Side-chain replacements in a nanobody against TsaE

The target was the tRNA threonylcarbamoyladenosine biosynthesis protein TsaE from Phycisphaerae: MESRMTIMNNEQETLDAAINFAKQLTPPAVILLEGELGAGKTCFVRGMCEGLGGDPRQVSSPTFSIMQEYEVVSAGRLVHIDAYRLSGEDELATIGWDELLEDKNVVIAIEWPSRIKNALPPDSLTIQLEHIDIQTRELLINV

The starting nanobody, numbered sequentially along its chain, was: QVQLQESGGGLVQPGGSLRLSCAASGTTLEGHPLGWYRQAPGKERELVASITSLGDPVYAESVEGRFTISRDNVKNTLYLQMNSLKPEDTAMYYCRDWESNSWGQGTQVTVSS

All structures and outcomes here were computed, and none was measured in an experiment.

The first candidate was p.Tyr59Ser, in the binder's CDR2, where the tyrosine only grazed the target's Val73. Versus the starting design, it was predicted to bind better and became the incumbent. Serine also just brushed Val73, but the binder's Ser50 gained a hydrogen bond to the backbone of target Gly53, while its Trp98 lost contact with target Pro56. Removing the bulky ring may have let CDR2 settle more favorably.

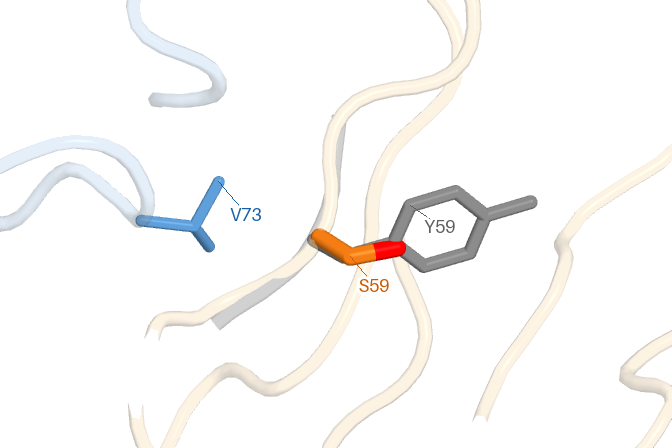
The p.Tyr59Ser replacement beside target Val73, with the old side chain gray, the new one orange and the target blue. These views use one predicted model apiece and draw its polar contacts as dashes; the text counts only contacts that most of the models share.

Next came p.Asp56Glu, at a CDR2 aspartate that lay against the target's Lys23 and formed a salt bridge with it. Applied to the incumbent, it was predicted to disfavor binding. Glutamate kept the bridge, and the binder's Trp98 regained target Pro56, so the contacts did not explain the loss. Perhaps the longer, more flexible side chain cost more to hold in place.

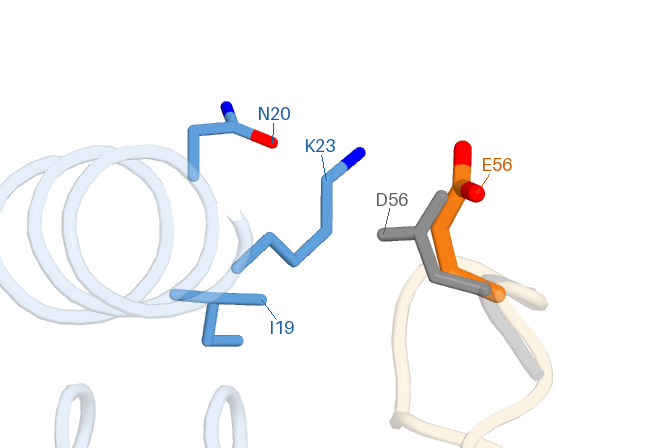
The p.Asp56Glu replacement with target Ile19, Asn20 and Lys23.

In CDR3, p.Asn101Gly removed a side chain that rested on the target's Arg57. The model said this left the interface about as strong as before, and the incumbent stayed. Glycine made no lasting contact, but the binder's Arg96 paired with target Asp55 and its Trp98 touched target Pro56, which may have made up the difference.

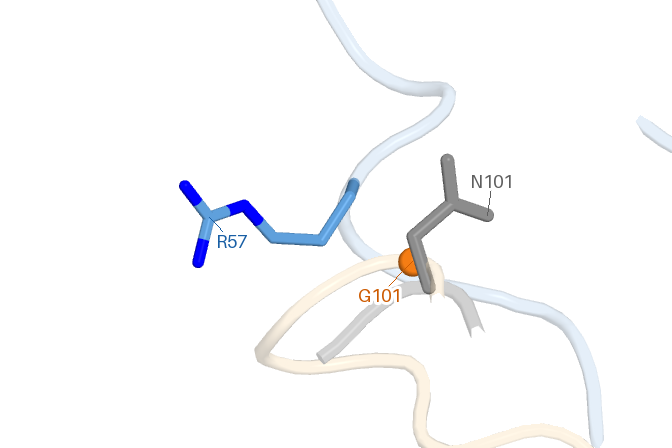
The p.Asn101Gly replacement near target Arg57.

With p.Ser53Lys, the change fell on a CDR2 serine that hydrogen-bonded to the target's Glu50, with both backbone and side chain involved. The short version was likely much worse binding. The variant could not be placed on the target with confidence. Lysine complements glutamate in charge, but it was probably too long to reproduce serine's close-range bonding.

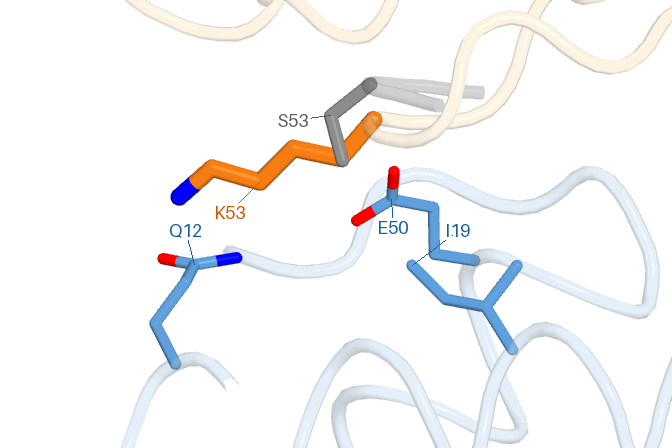
The p.Ser53Lys variant laid onto the earlier pose, with target Gln12, Ile19 and Glu50.

One residue earlier, p.Thr52Asn replaced a threonine nestled against the target's Ile19 and Glu50. The variant's predicted grip was far looser than before, and no reliable binding arrangement emerged. Threonine is compact and offers a methyl group to nonpolar neighbors such as isoleucine, so a larger polar amide plausibly fitted poorly.

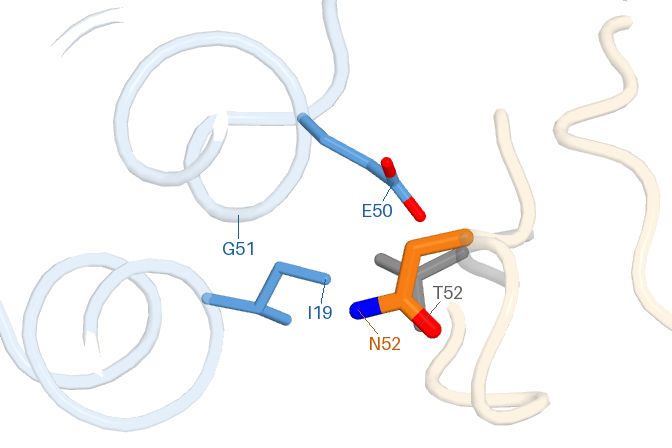
The p.Thr52Asn variant laid onto the earlier pose, with target Ile19, Glu50 and Gly51.

The candidate p.Leu54Ile altered a CDR2 leucine that leaned on the helix bearing the target's Asp16 and Ile19. It was expected to fall short of the incumbent. Isoleucine kept Ile19 but lost Asp16. Elsewhere, the binder's framework Leu47 stopped packing against target Glu71, while its Trp98 regained target Pro56. Isoleucine branches nearer the backbone than leucine, and that shape probably covered the helix less well.

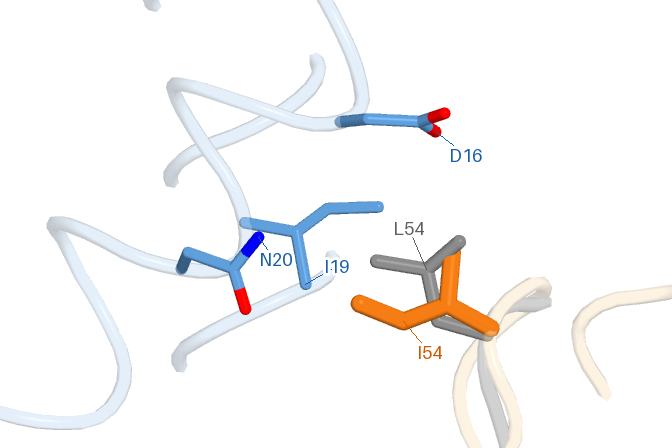
The p.Leu54Ile replacement with target Asp16, Ile19 and Asn20.

Further along CDR2, p.Val58Ile enlarged a valine that touched the target's Gly53 and Val73. Versus the incumbent, it was predicted to bind about equally well, and it was not kept. Isoleucine held on to Val73 but no longer met Gly53. Extra hydrophobic bulk apparently bought nothing here.

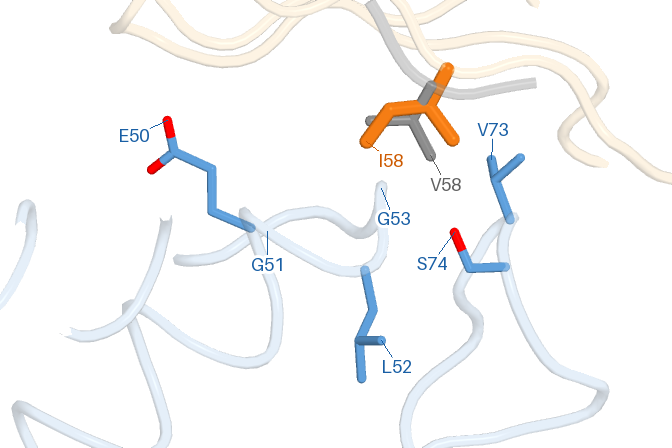
The p.Val58Ile replacement with target Gly53, Val73, Ser74 and their neighbors.

The same valine, still against target Gly53 and Val73, was then given an amide by p.Val58Asn. Applied to the incumbent, this was predicted to favor binding, so it was carried forward alongside p.Tyr59Ser. Asparagine kept both contacts and added a hydrogen bond to the target's Ser74, although the binder's Leu47 lost its packing against target Glu71. The new bond was the likely source of the gain, as neither valine nor isoleucine has a side chain that can make one.

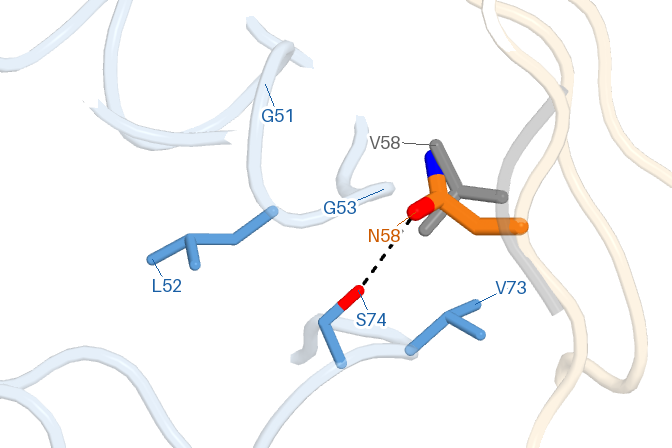
The p.Val58Asn replacement with target Gly53, Val73, Ser74 and their neighbors.

Then p.Asn58Asp put a charge on that residue, which touched target Gly53 and Val73 and bonded to target Ser74. The model said it greatly weakened the interface, and gave no trustworthy pose. Aspartate has nearly the shape of asparagine, but its side chain cannot donate a hydrogen bond and is costly to strip of water. The site seemed to need a neutral residue.

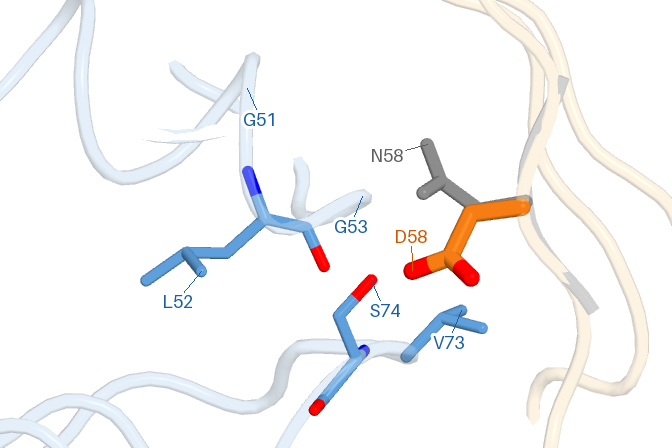
The p.Asn58Asp variant laid onto the earlier pose, with target Gly53, Val73, Ser74 and their neighbors.

The candidate p.Leu54Asn returned to the leucine lying on the target's Asp16 and Ile19. In short, binding was likely to be much worse. Asparagine only skimmed those two residues and the target's Asn20 and Glu50. It branches at the same point as leucine but is smaller and polar, which suggested that hydrophobic packing mattered here as well as shape.

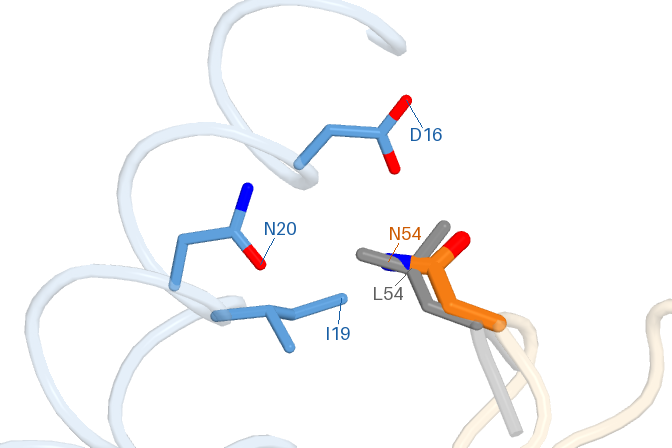
The p.Leu54Asn replacement with target Asp16, Ile19 and Asn20.

At the start of CDR2, p.Ser50Leu replaced a serine that sat against the target's Gly53 and hydrogen-bonded to its backbone. The modelled grip was far looser than before. The binder took up a different pose, with leucine resting on target Gly54. A glycine lets its partner come right up to the backbone, so leucine probably found too little room, and it had no hydroxyl to keep the bond.

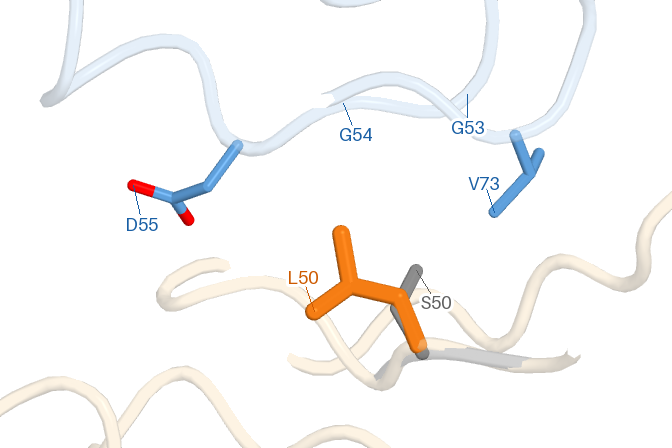
The p.Ser50Leu replacement, with the old binder laid onto the new pose and target Gly53, Gly54, Asp55 and Val73 drawn.

With p.Ser50Ile, the same serine bonded to target Gly53 gave way to a differently branched side chain. The variant was expected to fall far short of the incumbent, and its position on the target was uncertain. Like leucine, isoleucine added bulk and removed the hydroxyl, and either change could have been responsible.

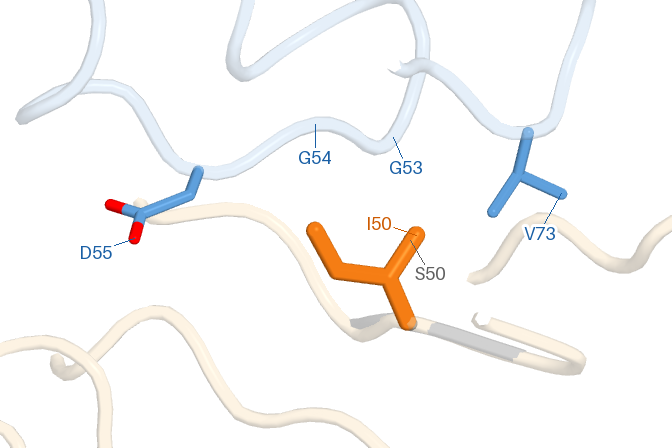
The p.Ser50Ile variant laid onto the earlier pose, with target Gly53, Gly54, Asp55 and Val73.

Back in CDR3, p.Trp98Phe shrank a tryptophan that by then covered the target's Gly54, Asp55 and Pro56 and made a backbone hydrogen bond with target Arg57. Versus the incumbent, it was predicted to bind far worse. No dependable complex was found. Phenylalanine is also aromatic, but its single ring was probably too small to span this stretch.

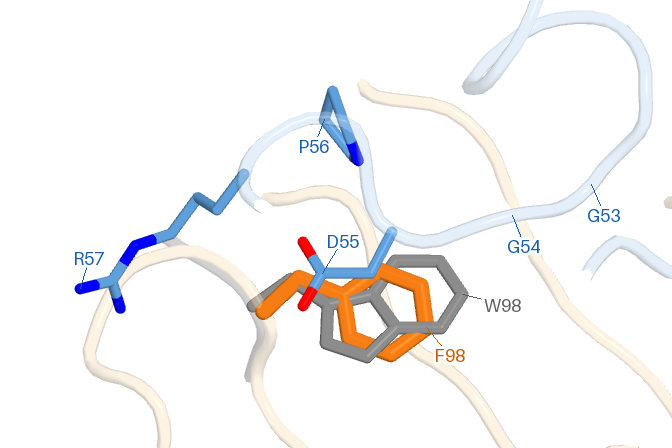
The p.Trp98Phe replacement with target Gly53, Gly54, Asp55, Pro56 and Arg57.

The candidate p.Thr52Gln lengthened the threonine tucked against the target's Ile19 and Glu50. Applied to the incumbent, it was predicted to disfavor binding strongly, and the model could not settle on a pose. As with asparagine, a larger polar group seemed ill suited to a spot that threonine filled closely.

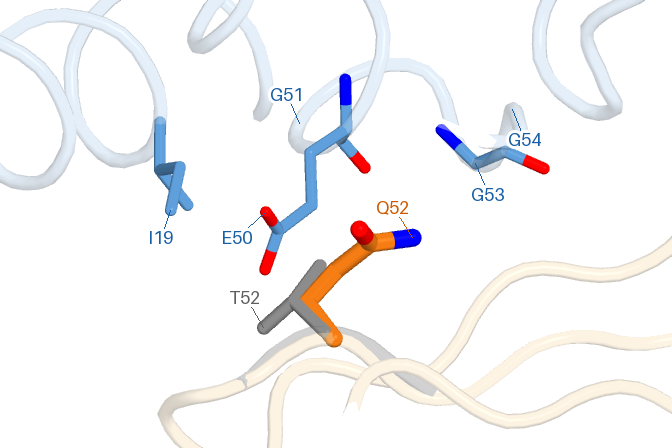
The p.Thr52Gln variant laid onto the earlier pose, with target Ile19, Glu50 and nearby glycines.

An aromatic ring came in with p.Leu54Tyr, in place of the leucine on target Asp16 and Ile19. The model said this severely weakened the interface, with no convincing placement of the binder. Together with the isoleucine and asparagine results, this suggested that the helix surface suited leucine's particular size, shape and nonpolar character.

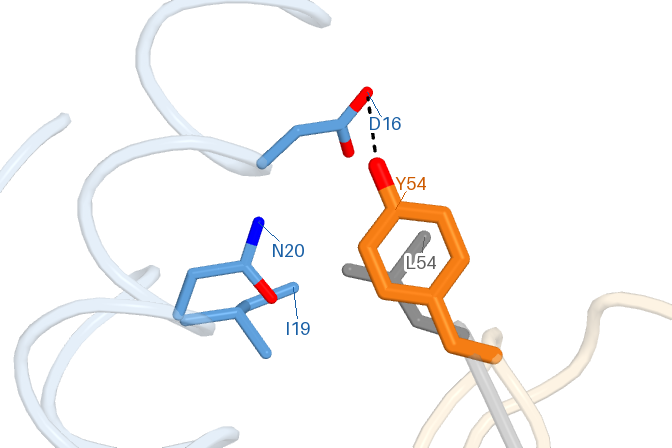
The p.Leu54Tyr replacement with target Asp16, Ile19 and Asn20.

With p.Thr52Glu, an acid replaced the threonine next to the target's Ile19 and Glu50. The verdict was likely much worse binding, again without a credible pose. Repulsion from Glu50 may have contributed, but the neutral amides also fared badly, so added size or the loss of threonine's branched shape was the simpler explanation.

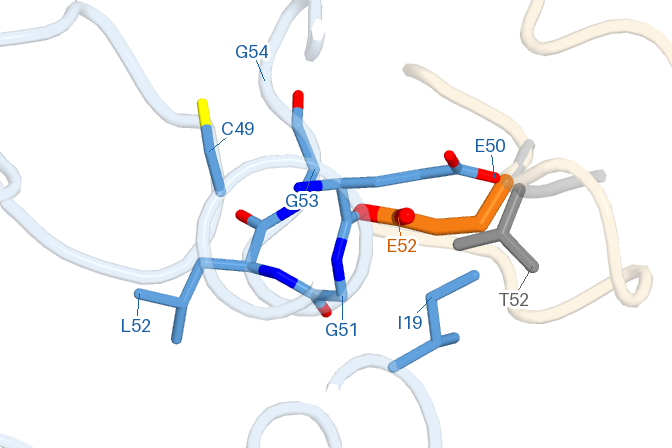
The p.Thr52Glu variant laid onto the earlier pose, with target Ile19, Glu50 and their neighbors.

The best design overall was p.Tyr59Ser + p.Val58Asn. It was predicted to bind far better than the starting nanobody, though confidence in its modelled interface was only moderate. Its sequence was: QVQLQESGGGLVQPGGSLRLSCAASGTTLEGHPLGWYRQAPGKERELVASITSLGDPNSAESVEGRFTISRDNVKNTLYLQMNSLKPEDTAMYYCRDWESNSWGQGTQVTVSS

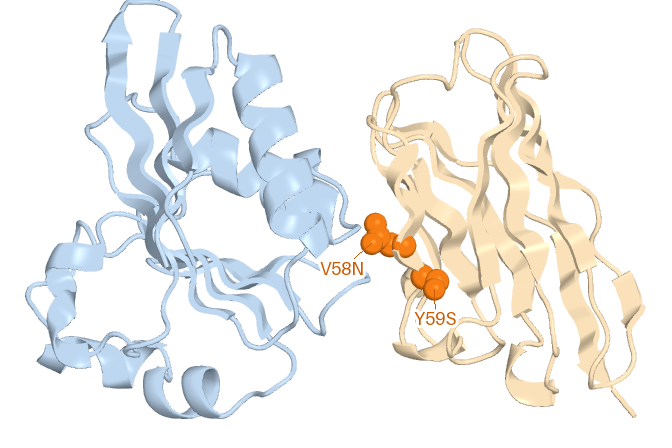
The final complex, with the target pale blue, the binder pale orange and the side chains that differ from the start as orange spheres.

Against this target, the predictions favored a closely fitted CDR2 supported by one large aromatic in CDR3. On the binder, that meant small hydroxyl-bearing residues at Ser50, Thr52 and Ser53, facing target Gly53, Ile19 and Glu50. It meant Leu54 against the target's helix, the short acid Asp56 for target Lys23, and Trp98 across target Gly54 to Pro56. Binder position 58 did best with a neutral amide that could reach target Ser74, and position 59 with serine rather than tyrosine.

The binder's Asn101 appeared dispensable. Its Pro33, against target Glu50 and Pro56, and its Leu47, against target Glu71 and Val73, were never varied. Neither was its Arg96, which ended up near the like charge of target Arg57.

The predictions argued against larger side chains at binder positions 50, 52 and 53, a negative charge at 58, and a smaller ring at 98. Even conservative replacements of Leu54 and Asp56 were disfavored.